Biochemist: The target, possibly a single domain, is argininosuccinate lyase from Pseudomonadota: MKTVLRIAALMALTAWSGTAAANTFSLTIVNKTRSVVEAFYTSPVGEDDWEEDMLGDEVIAPGKQKTIRFKDDRNVCKYDMRFEFGGGDLEPLEDTQNLCDLGTYTITE

The starting nanobody is: DVQLVESGGGLVQPGGSLRLSCAASGFTRRIRVMGWFRQAPGKEREFIGAIRLKGGRTFYAVSVKGRFTISRDNSKNTLYLQMNSLRPEDTAVYYCAADALKKKTSGYILYWGQGTLVTVSS

Folding the sequences together gives this model.
């Protein structure tokens, strides 16, 4: 089963996408797949393990989005990410991004 | 690492009930599934049932469906196995297991408790 993920970073022209403090920012996850995003894990690049699921008890339904607020005392911007999907067909998606200025992360099939 | 400690095993008469507990500690926030297995003497370890922590969906082996119920206490990171209508063939060491995400390789690693003995006998 193959999963092709494209990232659309649409924040270069928006004033709010880069205005958060270095240890505080928001990220909007847009689910343009037909699957539920059941979990979203992050960790700073270089850390040995994933931190807690950023969605908590929630999910992101197909075609929906969710804005997640990061507060990280470590003054870190580069994160490894992992998305897990419900429905069985999509393999987990892993990526690495500078999240402080990204603003929006779009998941496509 | 995740550490799992089972308790609540013991001797019970056929038809009786028993509740097992499994306390999880350590890096428990990366656990996605917790479950129960059992191993009778001379047999392979058998899946009993599991619960996905997000959403609370449960799954049961056919051999115990309708008699056993899995639940958890989010505030204590504790998994329960309520066993009803016990039969002599339910006699086994019961193990708690947790499927926890690791960043390194494979994605998920299965952690095991030490086991608790359940004996169903007159």
């Amino acid at each position: 089963m193959k999963t092709v993920l494209r990232i659309a970073a649409l924040m270069a022209l928006t004033a709010w996408s880069g205005t958060a403090a270095a240890n505080t920012f928001s990220l909007t996850i847009v689910n343009k797949t037909r699957s539920v995003v059941e979990a979203f894990y992050t960790s700073p690049v270089g850390e040995d393990d994933w931190e807690e699921d950023m969605l908590g008890d929630e999910v992101i339904a197909p075609g929906k989005q969710k804005t997640i607020r990061f507060k990280d005392d470590r003054n870190v911007c580069k994160y490894d990410m992992r998305f897990e999907f419900g429905g069985g067909d999509l393999e987990p998606l892993e990526d690495t991004q500078n999240l402080c200025d990204l603003g929006t992360y779009t998941i496509t099939e | 690492d995740v550490q799992l400690v089972e308790s609540g095993g013991g001797l019970v008469q056929p038809g009786g009930s028993l509740r097992l507990s499994c306390a999880a500690s350590g890096f428990t926030r990366r656990i996605r599934v917790m479950g129960w297995f059992r191993q009778a003497p001379g047999k392979e370890r058998e899946f009993i049932g599991a619960i996905r922590l997000k959403g609370g969906r449960t799954f049961y082996a056919v051999s115990v469906k309708g008699r056993f119920t899995i639940s958890r206490d989010n505030s204590k990171n504790t998994l329960y196995l309520q066993m009803n209508s016990l039969r002599p063939e339910d006699t086994a060491v019961y193990y708690c297991a947790a499927d926890a995400l690791k960043k390194k390789t494979s994605g998920y690693i299965l952690y095991w408790g030490q086991g608790t003995l359940v004996t169903v006998s007159s």

Where is the site?

Structural biologist: It spans target strands bearing Glu38, Tyr41, Asp80, Arg82 and Glu84, and a very acidic loop from Gly46 to Val59 that includes Trp50. The structures are modeled, so every effect on binding is a prediction. Numbering runs sequentially along each chain, without an antibody scheme, and all mutations are in the nanobody.

Biochemist: What does serine in place of Arg29 do in CDR1?

Structural biologist: The start has no reliable placement, so the arginine's partners are unknown. Predicted affinity rises, making this the reference. Ser29 rests against target Glu52, where a small residue probably fits more easily.

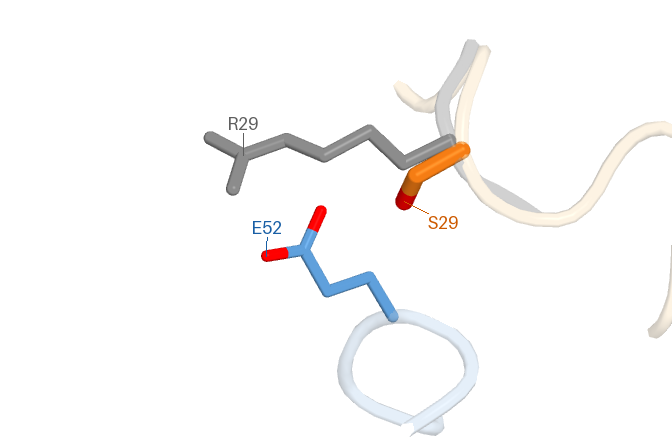
Serine (orange) replaces Arg29 (gray) near target Glu52 (blue). Throughout, dashed lines are the polar contacts of just the one model drawn; the text follows the consensus of the predictions, so the two can differ.

Biochemist: And alanine in place of Ser29?

Structural biologist: The serine lies against target Glu52. Predicted affinity holds steady, and serine stays. Alanine makes the same contact, suggesting that size matters more here than the hydroxyl.

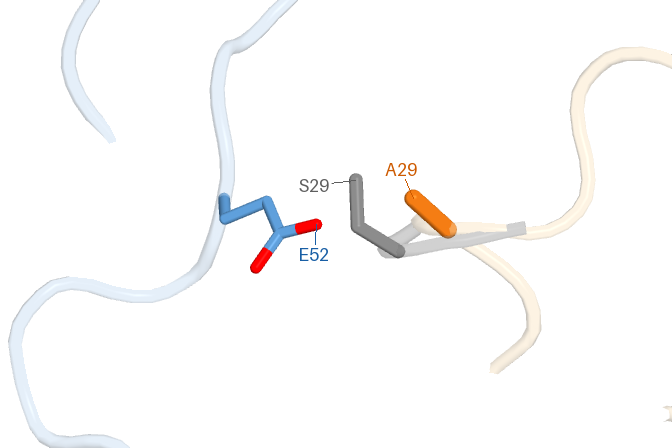
Alanine replaces Ser29 near target Glu52.

Biochemist: In CDR3, what about tyrosine in place of Leu101?

Structural biologist: The leucine nestles against target Tyr41, Trp50 and Arg82. Predicted affinity falls sharply. The nanobody loses its defined placement, perhaps because a rigid ring cannot fit leucine's space.

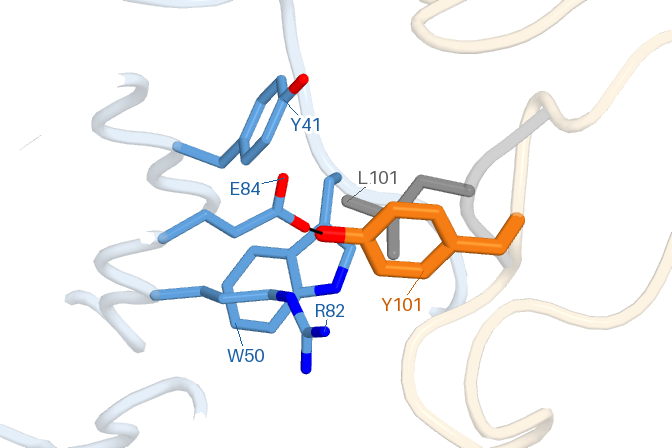
Tyrosine replaces Leu101 near target Tyr41, Trp50 and Arg82.

Biochemist: How does isoleucine fare in place of Tyr108?

Structural biologist: This CDR3 tyrosine touches target Glu84 and hydrogen-bonds to it. The mutation is computed to be unfavorable. No dependable arrangement emerges, and isoleucine's inability to make that bond may be why.

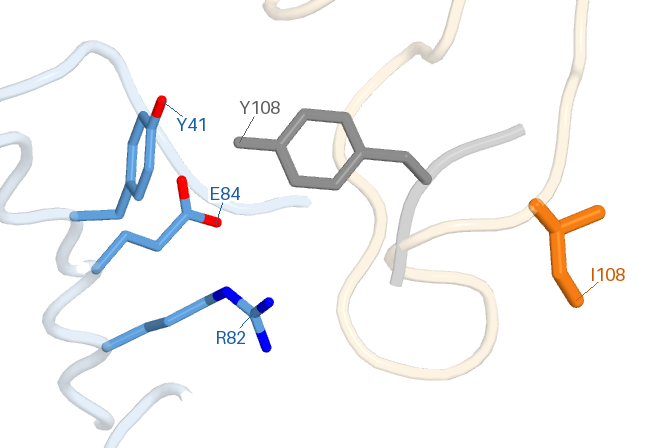
Isoleucine replaces Tyr108 near target Tyr41, Arg82 and Glu84.

Biochemist: And asparagine in place of Tyr108?

Structural biologist: Compared with tyrosine bonded to target Glu84, predicted affinity falls steeply. Placement is again uncertain. Asparagine can donate hydrogen bonds, but probably lacks the ring's reach and packing surface.

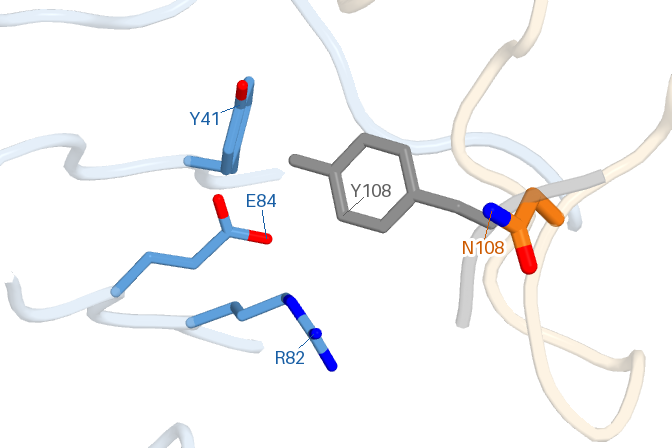
Asparagine replaces Tyr108 near target Tyr41, Arg82 and Glu84.

Biochemist: In CDR2, what happens with leucine in place of Lys54?

Structural biologist: The lysine forms a salt bridge with target Asp53, hydrogen-bonds to the backbone of Glu38, Gly56 and Glu58, and lies along Asp57 and Glu58. Predicted affinity falls. Leucine merely leans on Glu38, and the lost polar bonds are the likely cost.

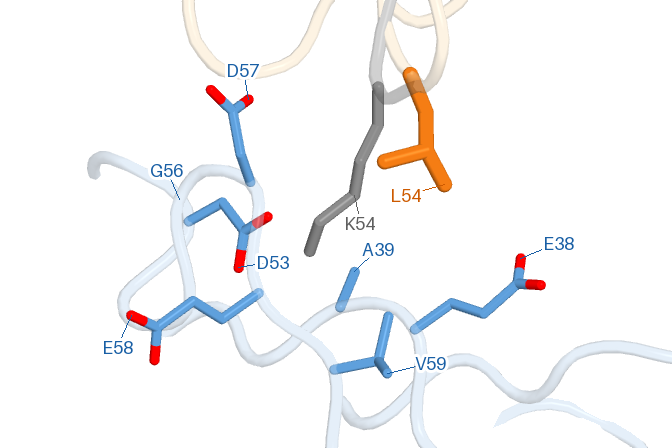
Leucine replaces Lys54 near target Glu38, Asp53, Gly56 and Glu58.

Biochemist: And arginine in place of Lys54?

Structural biologist: Lysine has that same network around target Asp53. Predicted affinity barely moves, so lysine remains. Arginine touches only target Glu38, bonding to its backbone. Nanobody Lys103 loses a backbone bond to target Asp49, and nanobody Asp1 approaches that like charge. These contacts don't explain the tie, though keeping a positive charge may help.

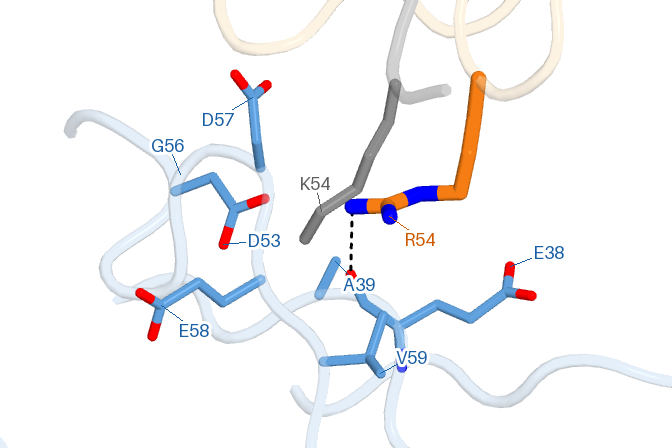
Arginine replaces Lys54 near target Glu38, Asp53, Gly56 and Glu58.

Biochemist: This round puts histidine in place of Arg30, in CDR1.

Structural biologist: The arginine lies against target Trp50 and bonds to its backbone. The mutation is computed to be about neutral and isn't kept. Histidine retains both contacts and adds target Tyr41 and a bond to the Glu51 backbone, perhaps offset by nanobody Lys103 losing its backbone bond to target Asp49.

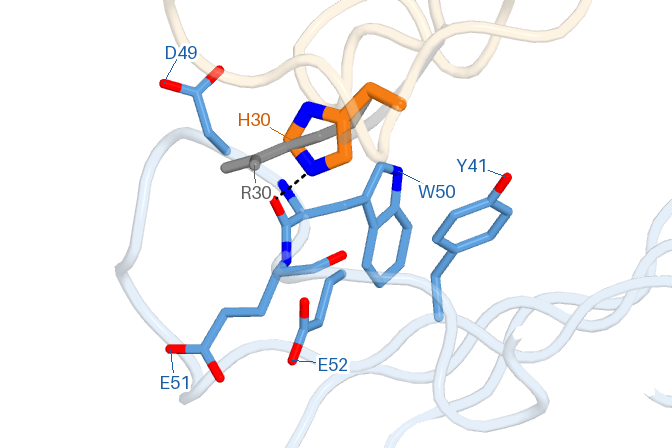
Histidine replaces Arg30 near target Tyr41, Trp50 and Glu51.

Biochemist: What about serine in place of Lys103, in CDR3?

Structural biologist: The lysine pairs with target Asp80, hydrogen-bonds to Ser43 and the Glu47 backbone, and runs along Asp48, Asp49 and Trp50. Its own backbone bonds to Asp49. Predicted affinity rises greatly, giving a new reference.

Ser103 hydrogen-bonds to target Asp48 and touches both it and Asp49. The nanobody shifts: its Phe27 meets target Glu52 and its Ser29 gains hydrogen bonds there, while its Ser106 loses a backbone bond to target Arg82. A shorter side chain may let the whole interface seat better.

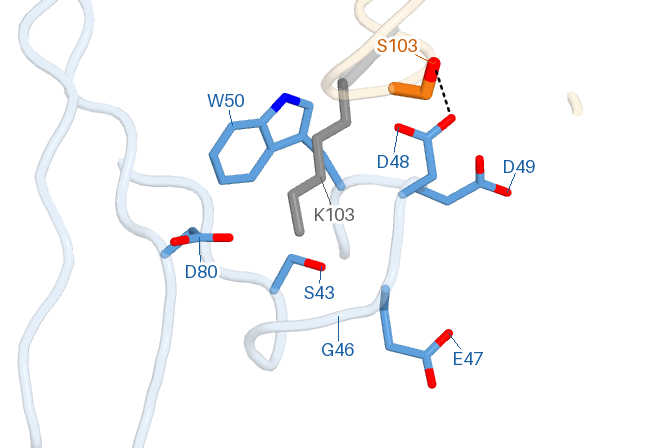
Serine replaces Lys103 near target Ser43, Asp48, Asp49 and Asp80.

Biochemist: What does arginine do in place of Leu101?

Structural biologist: Leucine still sits against target Tyr41, Trp50 and Arg82. The mutation is computed to be strongly unfavorable. The complex has no trustworthy arrangement, plausibly because a long, positive side chain suits neither the snug patch nor neighboring Arg82.

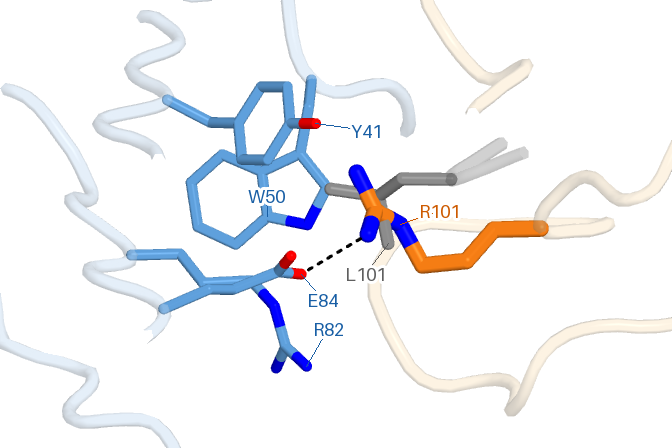
Arginine replaces Leu101 near target Tyr41, Trp50 and Arg82.

Biochemist: Next door, histidine in place of Lys102?

Structural biologist: The lysine makes a salt bridge with target Asp49 and a backbone-to-backbone hydrogen bond with Trp50. Predicted affinity falls. Histidine only grazes both, while nanobody Arg30 and Ser103 lose contact with target Tyr41 and Asp49, respectively. A mostly neutral ring probably cannot replace the charge pair.

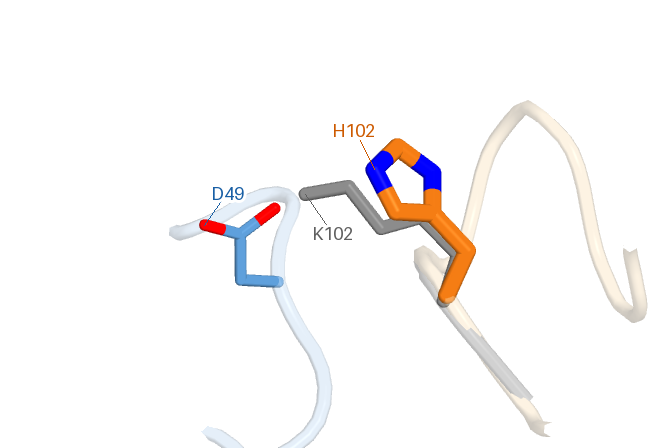
Histidine replaces Lys102 near target Asp49.

Biochemist: Back in CDR1, valine in place of Thr28?

Structural biologist: The threonine just brushes target Glu52. Predicted affinity is essentially unchanged, and the reference stands. Valine is equally peripheral, so probably neither contributes much.

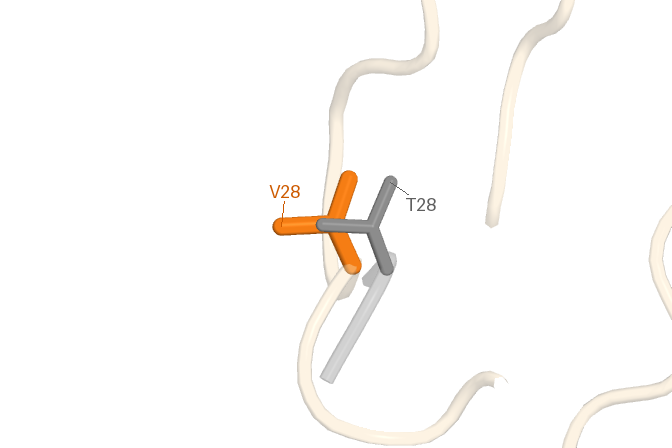
Valine replaces Thr28, with no target residue close enough to show.

Biochemist: How about threonine in place of Ser103?

Structural biologist: Serine touches target Asp48 and Asp49, hydrogen-bonding to the former. Predicted affinity stays level, and serine is retained. Threonine keeps the contacts without the bond, suggesting that compactness matters more.

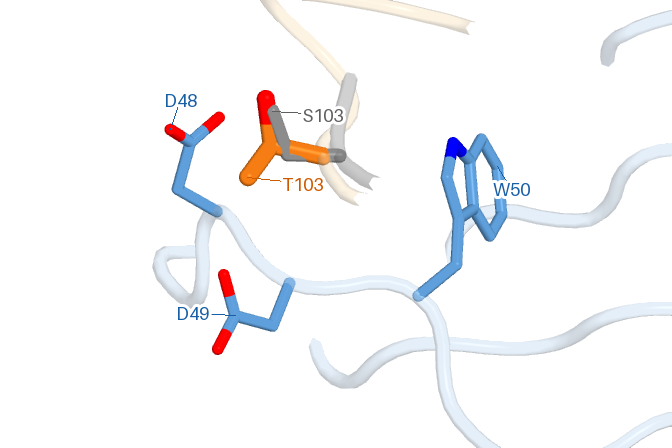
Threonine replaces Ser103 near target Asp48, Asp49 and Trp50.

Biochemist: And proline in place of Lys102?

Structural biologist: Lysine holds target Asp49 and the Trp50 backbone. This mutation is computed to be unfavorable. Proline scarcely reaches Asp49, although nanobody Lys104 now touches it. Target Glu52 loses its contact with nanobody Phe27 and its bonds to Ser29. Proline lacks both a charge and a backbone amide hydrogen, and either could matter.

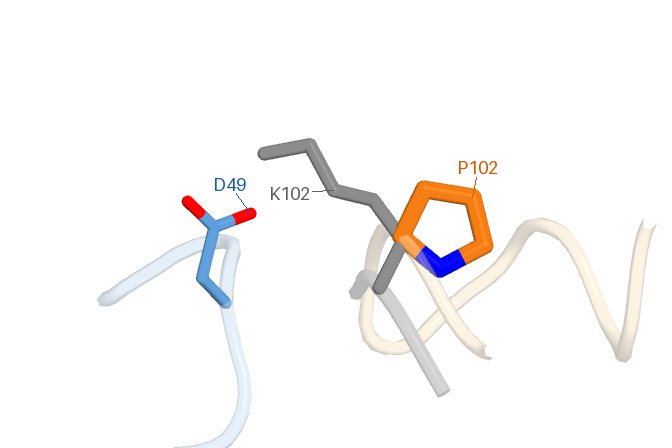
Proline replaces Lys102 near target Asp49.

Biochemist: In CDR2, histidine in place of Arg52?

Structural biologist: The arginine forms a salt bridge with target Glu38. Predicted affinity hardly changes, so arginine stays. Histidine finds no consistent partner, which suggests that this bridge adds little.

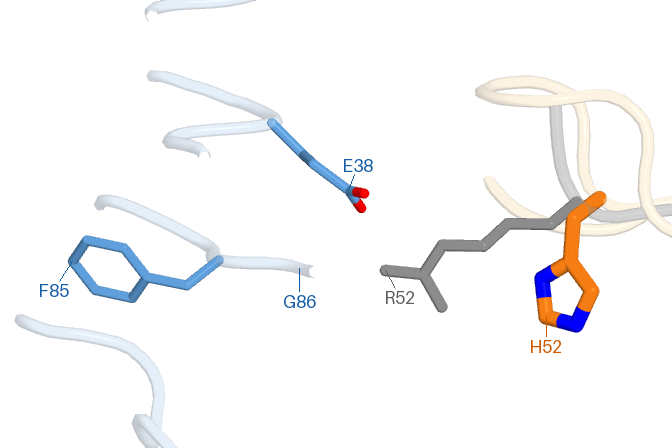
Histidine replaces Arg52 near target Glu38, Phe85 and Gly86.

Biochemist: What comes of valine in place of Leu101?

Structural biologist: Leucine spans target Tyr41, Trp50 and Arg82. Predicted affinity falls a long way. Valine keeps the aromatic contacts but misses Arg82, which gains a bond to nanobody Tyr108. Nanobody Ser29 loses bonds to target Glu52 and Asp53, and nanobody Arg30 leaves target Tyr41. The shorter, beta-branched shape may disturb how CDR1 sits.

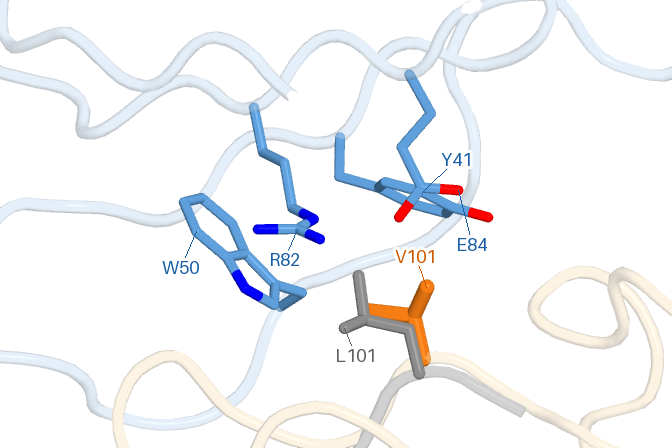
Valine replaces Leu101 near target Tyr41, Trp50 and Arg82.

Biochemist: And asparagine in place of Arg30?

Structural biologist: Arginine now touches target Tyr41, Trp50 and Glu51, bonding to the Trp50 backbone. The mutation is computed to be favorable and joins the reference. Asn30 keeps Tyr41 and bonds to the backbone of target Glu51 and Asp53. Nanobody Phe27 gains contact with Glu51, while nanobody Ser29 gives up its bonds to target Glu52 and Asp53. The short amide may match this stretch of backbone better.

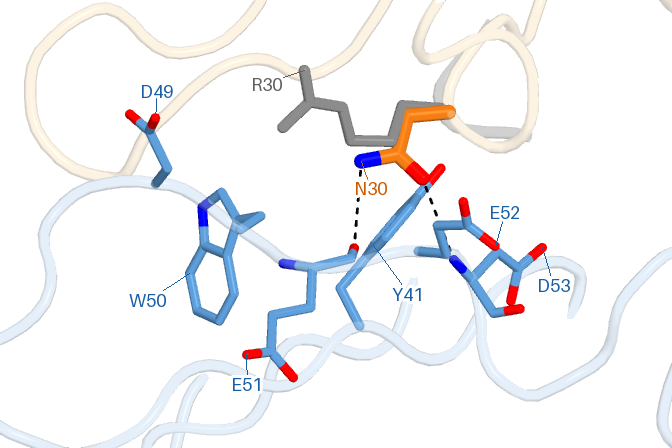
Asparagine replaces Arg30 near target Tyr41, Trp50, Glu51 and Asp53.

Biochemist: On this reference, what does proline do in place of Lys102?

Structural biologist: Lysine still engages target Asp49 and the Trp50 backbone. Predicted affinity falls sharply. Proline only skims both. Nanobody Lys104 gains contact with target Ser43, but nanobody Phe27 and Lys54 lose packing against target Glu52 and Glu38, respectively, and Ser103 loses its bond to target Asp48. Losing this anchor seems to unsettle all three binding loops.

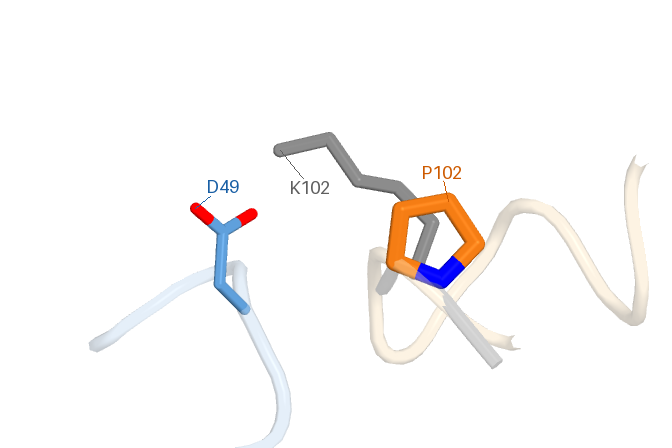
Proline replaces Lys102 near target Asp49.

Biochemist: Which design comes out best overall?

Structural biologist: The one with serine in place of Arg29, asparagine in place of Arg30 and serine in place of Lys103. Its predicted affinity is far above the start's, with moderate confidence in the modeled interface. Its sequence is: DVQLVESGGGLVQPGGSLRLSCAASGFTSNIRVMGWFRQAPGKEREFIGAIRLKGGRTFYAVSVKGRFTISRDNSKNTLYLQMNSLRPEDTAVYYCAADALKSKTSGYILYWGQGTLVTVSS

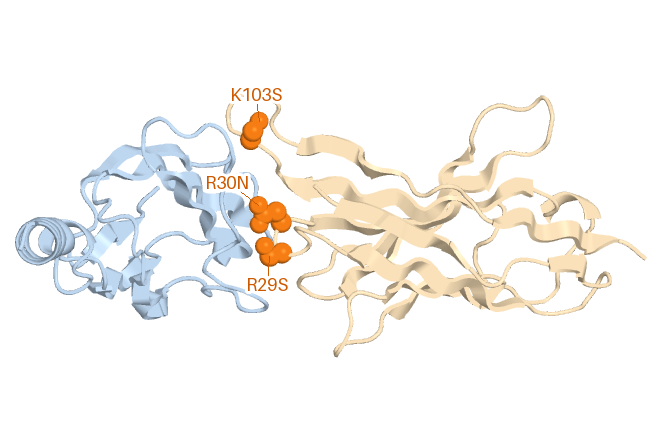
The final complex shows the target in pale blue and the nanobody in pale orange, with side chains that differ from the start as orange spheres.

Biochemist: So what does this target want from a binder?

Structural biologist: The predictions favor a CDR3 with leucine at 101 against target Tyr41 and Trp50, lysine at 102 pairing with target Asp49, a compact residue at 103, and tyrosine at 108 reaching target Glu84. In the final model, nanobody Lys104 pairs with target Asp80 and nanobody Thr105 bonds to target Asp48, though no round varies either.

In CDR2, they favor a positive hydrogen-bond donor at 54. In CDR1, they favor a small residue at 29 and asparagine at 30 to meet the target loop's backbone. Nanobody positions 28 and 52 look more tolerant, on one mutation each.

They disfavor reshaping Leu101, shortening Tyr108, putting leucine at 54, and putting histidine or proline at 102. Positive charge appears to help only where it fits: although the site is acidic, every retained mutation swaps a long, positive side chain for a short, polar one.